Scientist: The target is the YjbR protein, with this sequence: MAVDAARVREMALALPEASEAPHVDRRAFRTPRKIFATLGPSGLDLNLMFDPDLRDFYCEQVPDAFAPVPGGWGRMGATRCDLTLVDAATLASALQAAHRLAAPKAKSKPKRRTASESES

The starting binder is a nanobody, numbered sequentially along its chain: QWQLVESGGGLVQAGGSLRLSCTASGFTVSSADMGWYRQTAGNEREWVAFILRNDFLVYADSVKGRFTISRDNAKNTVYLQMNSLKPEDTAVYYCAARRRVRGRLEKYWGQGTPVTVSS

A model of the two together, with the target as the first chain:
């Protein structure tokens, strides 16, 4: 069963400290620390700010509905969800996972060497 | 040669609890994404809960708040604590592992442990 944009908004905003803001031509959902999802302008796709491990998990578990975002964002873990093909329970799980990755409780990586691989 | 051995399934009344165990050999559970699937008669196997190698927990929405996955690295074992069981939780529960081997994800299953929740 498909999930419409109003339902996506409802699910995302139910998560702790979640808020909504415009983001270019998309609608972003964020924690105080960072964006965890963006809804496309047509209301038919949702980008989830996963890491590579979560990207692979959802793309393998529900390959009909999830695919990596093309290019460098996808290589870093960003994942596109097709809202016409995903069911509400699966989307709720995916939103919760993206939100947990963005939650303030997780400390940022220590800044030991700025852009460490680029300085080598 | 790797192996996954499940235990802890059985018959329980609605509202009850069970704890499933999955002991791995041939790899360390902390180096893999470990989790559980379940399969009801006539349906496809569906994922239930996973603990990823960075300790990130992922739950299916239908079990969130009732089931808890955990890992004991010393025993090389993953647990699924199932509370507030409902008849619709009746299924064969399979332990699963997802491991990176030379950049490829590989997936393996245990043989399954039946869980029956009576009303």

Colleague: All the structures and outcomes here come from computation, not from experiment.

Scientist: The first step is N54Y/L57Q, in CDR2. Binder N54 grazes target D51 and D53, and L57 makes a backbone hydrogen bond to target R100. Tell me whether this affects binding.

Colleague: It doesn't appear to in the predictions, so the starting design remains our reference. Neither new residue keeps a steady contact, while binder R53 gains packing against target D53, which may offset the loss.

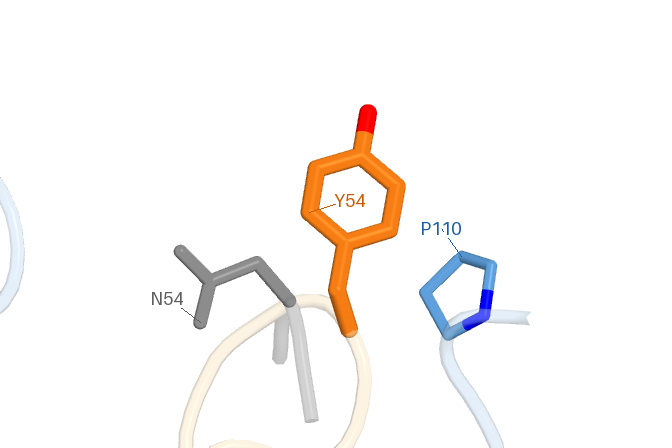
N54Y near target P110, with the old binder laid onto the new pose, the old side chain gray, the new one orange and the target blue. Dashes in these pictures mark polar contacts in a single prediction; the description keeps to bonds found in a majority of the models.

Scientist: Binder F50 rests against target F57, and Y59 makes a backbone hydrogen bond to target S93. If the binder carried F50W/Y59K, would binding get stronger?

Colleague: No, it is predicted to weaken instead. No reliable pose emerges. Tryptophan may be too bulky beside target F57, but its effect can't be separated from that of Y59K.

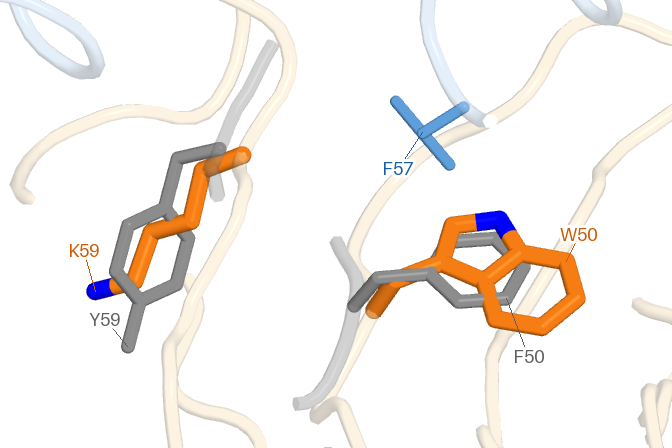
F50W/Y59K, shown with target F57.

Scientist: In CDR3, binder R100 forms salt bridges with target D53 and D56, close to the like charge of target R55. Binder K107 pairs with target E60. How would you classify the effect of R100L/K107L?

Colleague: Predicted binding is greatly decreased, and the binder can't be placed with confidence. Leucine cannot form salt bridges, so the pair probably costs the loop its attraction to this acidic stretch of helix.

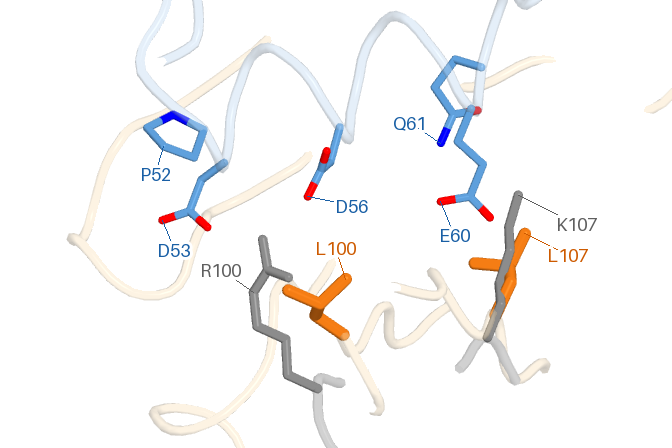
R100L/K107L laid onto the earlier pose, with target P52, D53, D56, E60 and Q61.

Scientist: What is the net effect of V58I/R100L/V101S/K107L? Besides those two charged residues, it replaces binder V58, which lies against target F57 and Y58, and V101, which has no steady contact.

Colleague: A large net loss in computed binding, again without a dependable pose. The added replacements don't rescue the two leucines, and the missing charges remain a plausible cause.

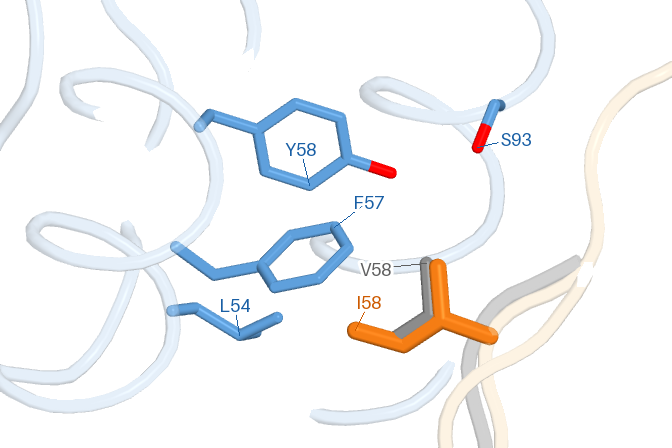
V58I laid onto the earlier pose, with target L54, F57, Y58 and S93.

Scientist: Binder F56, in CDR2, nestles against target L54, A97, R100 and L101. How does F56E alter recognition?

Colleague: Recognition is predicted to improve, and this becomes the reference. The glutamate keeps only the packing against target L54 and sits near the like charges of target D51 and D53. That would normally be unfavorable, so the contacts don't explain the gain.

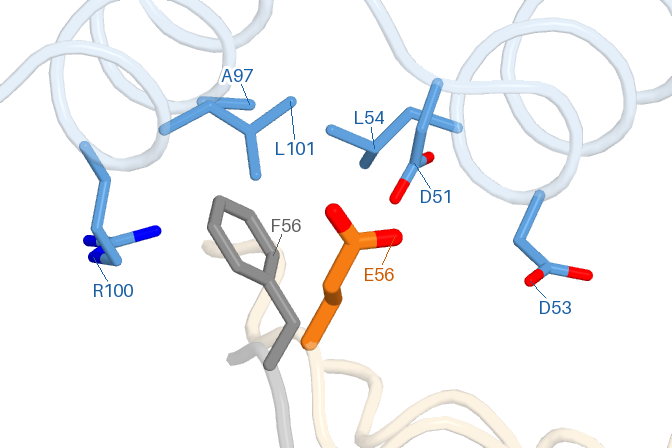
F56E among target D51, D53, L54, A97, R100 and L101.

Scientist: E56W/L57W replaces that glutamate and the leucine whose backbone bonds to target R100. Tell me whether it affects binding.

Colleague: It seems to: modelled binding weakens sharply. There is no trustworthy pose to inspect, though two adjacent tryptophans may be too much bulk for CDR2 to fit against the helices.

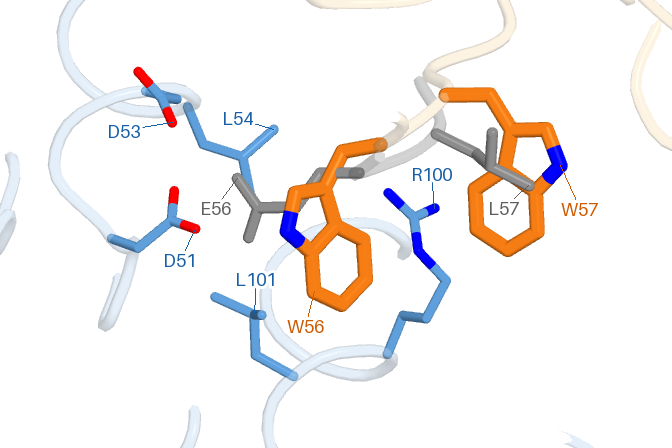
E56W/L57W with target D51, D53, L54, R100 and L101.

Scientist: In the current reference, binder N54 hydrogen-bonds to target D51 and D53, and V58 touches target F57 and Y58. Binder R99 and K107 have no steady partners. Would N54S/V58I/R99K/K107L strengthen binding?

Colleague: No, it is expected to weaken. Binder I58 adds contact with target L54, and K99 and L107 stay unengaged, but S54 only brushes the two aspartates. The shorter serine may fail to reach them for hydrogen bonding, though no replacement is isolated here.

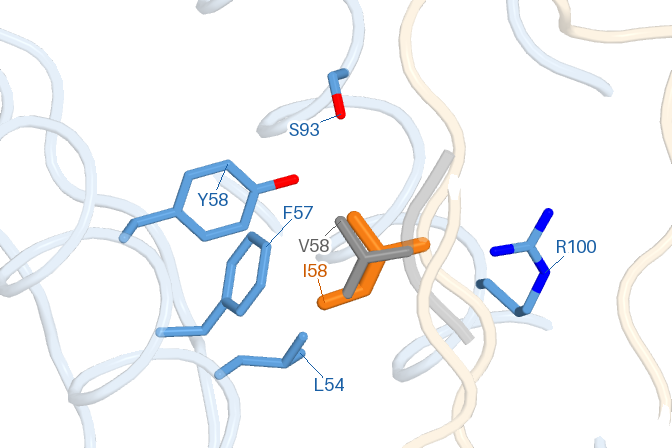
V58I with target L54, F57, Y58, S93 and R100.

Scientist: Classify F50R/N54Y, which replaces the binder's ring against target F57 and that same hydrogen-bonding asparagine.

Colleague: Computed binding is much decreased, with no convincing pose. Arginine puts a charge where two aromatic rings met, which is probably costly. N54Y is tolerated alongside L57Q in the first step, but in this reference the asparagine has hydrogen bonds to lose.

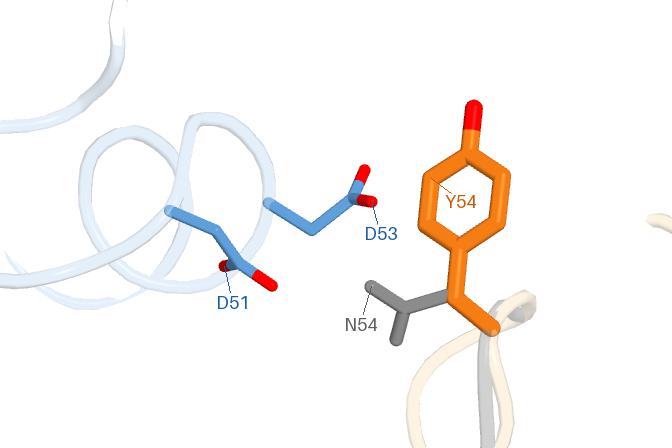
N54Y laid onto the earlier pose, beside target D51 and D53.

Scientist: Binder L52, in CDR2, sits against target D53, L54 and F57. What is the net effect of L52I?

Colleague: A net loss in predicted binding. Isoleucine keeps target D53 and F57 but loses L54. Binder N54 also lets go of target D53, and binder L105 of target E60, while binder Y37 and K107 gain packing against target Q61 and E60, respectively. Branching nearer the backbone seems to fit this spot less well.

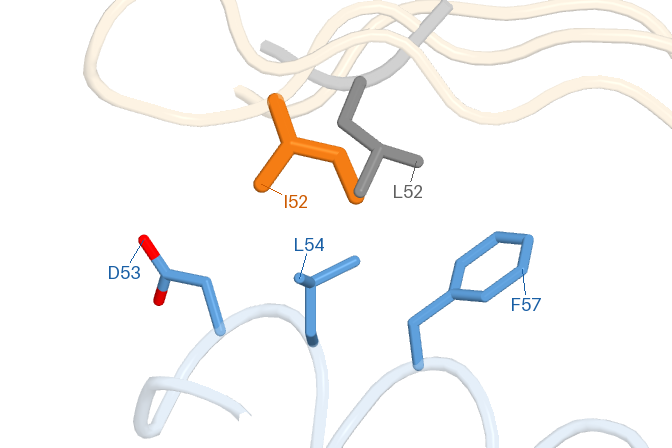
L52I with target D53, L54 and F57.

Scientist: Binder R53 has a salt bridge to target D53, and E56 touches target L54. How does R53T/E56F alter recognition?

Colleague: It worsens in the prediction. Phenylalanine regains its original contacts and binder Y37 meets target Q61, but threonine hardly reaches target D53. Both the lost salt bridge and the reversal of F56E could contribute.

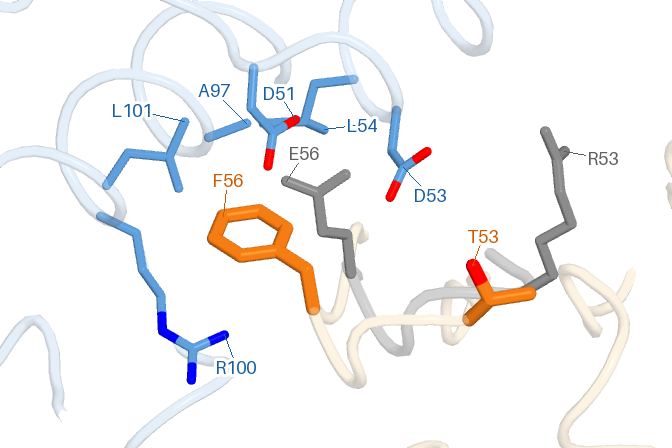
R53T/E56F with target D51, D53, L54, A97, R100 and L101.

Scientist: Next is L52F/E56F/L57D/R100K. Binder L52 and E56 both touch target L54, L57 bonds through its backbone to target R100, and the binder's own R100 now has no steady contact. Does this affect binding?

Colleague: It seems to: predicted binding improves, and all four replacements enter the reference. Binder F52 covers target D53, L54 and F57, while F56 meets target L54, R100 and L101. Binder D57 keeps the backbone bond and adds a salt bridge to target R100, and K100 skims target D56. Binder N54 loses target D53, and V58 loses target Y58. The new charge pair and the larger side chain at 52 may outweigh those losses, but the credit belongs to the set.

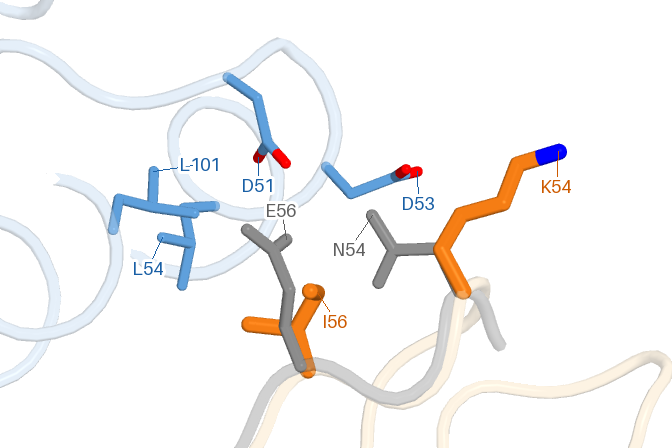
E56I and N54K, from the variant discussed next, laid onto the earlier pose.

Scientist: And what about F50L/N54K/E56I/Y59S, which comes just before that step and is made on the F56E reference? There, binder F50 touches target F57, N54 bonds to target D51 and D53, E56 touches target L54, and Y59 bonds to target S93. Would binding get stronger?

Colleague: No, it is predicted to weaken greatly against that reference, with no reliable pose. Losing the ring at 50 and the asparagine at 54 may both matter. It is dropped, and L52F/E56F/L57D/R100K is the set carried forward.

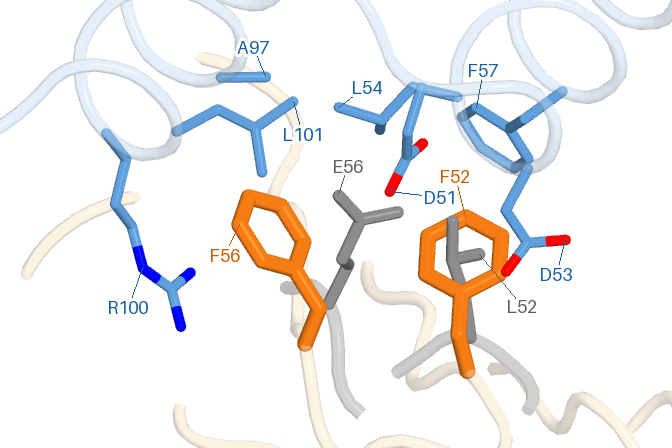
L52F/E56F with target D51, D53, L54, F57, A97, R100 and L101.

Scientist: Binder V58 now touches only target F57, and R98, in CDR3, forms a salt bridge with target E60. Classify the effect of V58I/R98K.

Colleague: Predicted binding is increased, making this the reference. Lysine keeps the salt bridge and isoleucine reaches target L54 as well as F57, although binder Y59 loses its backbone bond to target S93. Fuller hydrophobic packing may help, but V58I also appears in two losing combinations and is never tried alone.

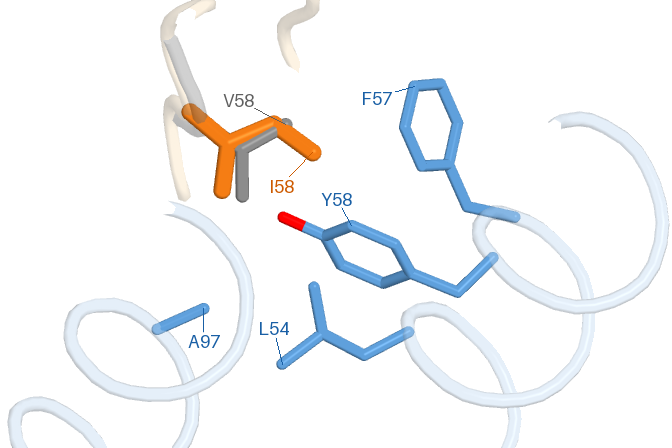
V58I with target L54, F57, Y58 and A97.

Scientist: Binder F56 lies against target L54, R100 and L101. What is the net effect of F56R?

Colleague: A large net loss in modelled binding, even though arginine keeps target L54 and forms salt bridges with target D51 and D53. It gives up target R100 and L101, but so does the glutamate that improves the starting design. The contacts alone don't account for this result.

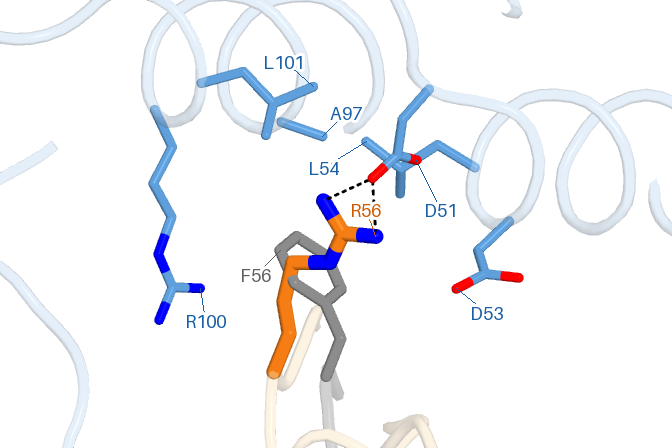
F56R among target D51, D53, L54, A97, R100 and L101.

Scientist: Binder D33, in CDR1, sits near the like charge of target D53, and V101 has no steady contact. How does D33S/V101S alter recognition?

Colleague: Recognition is predicted to worsen. Binder S33 just grazes target D53, S101 stays unengaged, and framework K64 loses its packing against target Q96. Removing an apparent repulsion isn't enough here, perhaps because one of the serines changes how the loops sit.

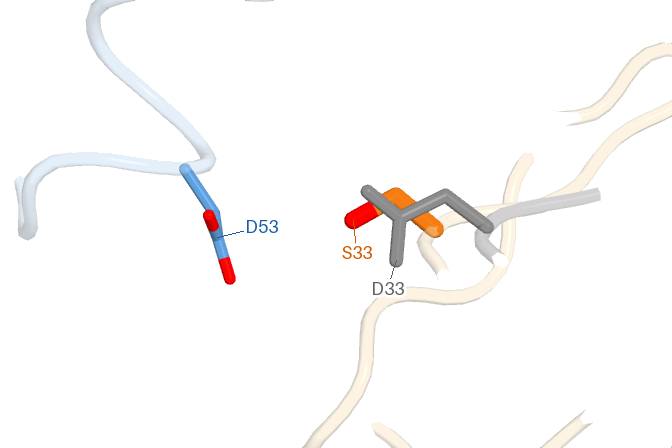
D33S beside target D53.

Scientist: Neither binder D55, in CDR2, nor E106, in CDR3, has a steady target contact. Tell me whether D55N/E106L affects binding.

Colleague: It doesn't appear to: computed binding is about the same, and the reference stays. The new residues don't engage the target either, which probably explains the tolerance.

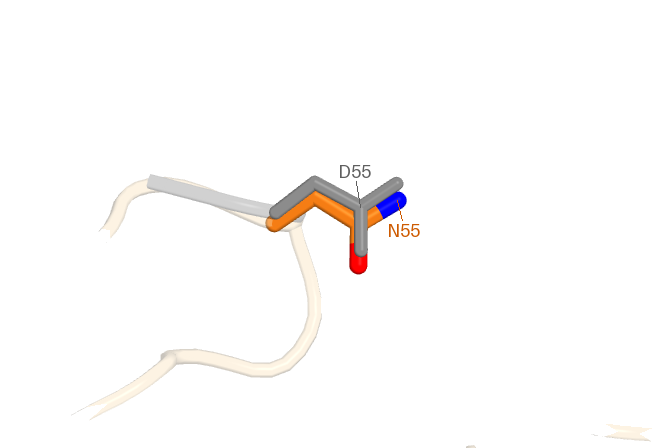
D55N, with no target residue near enough to draw.

Scientist: Binder S31 has no steady contact, F52 covers target D53, L54 and F57, D57 pairs with target R100, and K107 again pairs with target E60. Would S31D/F52L/D57L/K107L make binding stronger?

Colleague: No, it is predicted to be far weaker, and the pose becomes uncertain. Removing a ring and both charged partners probably costs packing and electrostatic attraction together, though their shares can't be separated.

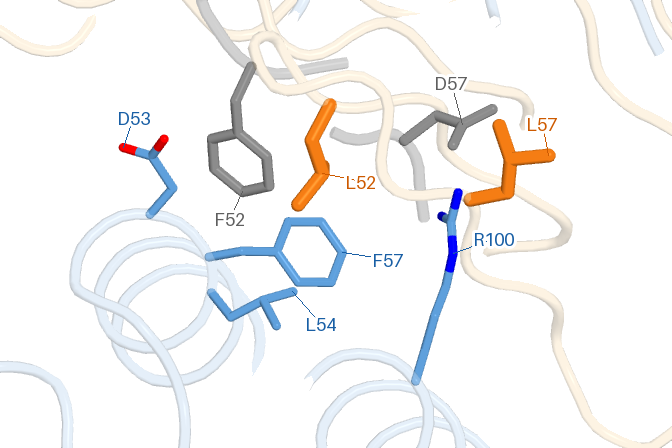
F52L/D57L with target D53, L54, F57 and R100.

Scientist: Which design is best overall?

Colleague: The one carrying L52F/L57D/V58I/R98K/R100K, with position 56 back at phenylalanine. Its predicted binding is far better than the start's, and its interface is modelled with confidence: QWQLVESGGGLVQAGGSLRLSCTASGFTVSSADMGWYRQTAGNEREWVAFIFRNDFDIYADSVKGRFTISRDNAKNTVYLQMNSLKPEDTAVYYCAAKRKVRGRLEKYWGQGTPVTVSS

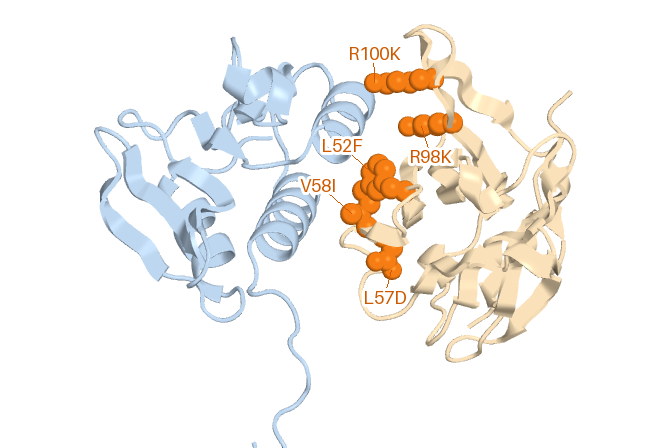
The whole final complex, with the target pale blue, the binder pale orange and side chains that differ from the start as orange spheres.

Scientist: So what does this target want from a binder?

Colleague: The predictions favor hydrophobic cover over target L54 and F57, supplied by binder W47, F50, F52, F56 and I58. Around it they favor complementary charges: binder D57 facing target R100, binder K98 and K107 facing target E60, and binder K100 facing target D56. Framework K64 adds a hydrogen bond to target Q96.

They disfavor isoleucine at binder position 52 and arginine at 56, along with the combinations that replace F50 or put leucine at both 100 and 107. Position 56 also cautions against judging by nearby charges alone, since glutamate beside the target's aspartates is predicted to help in one reference, while arginine pairing with them is predicted to hurt in another.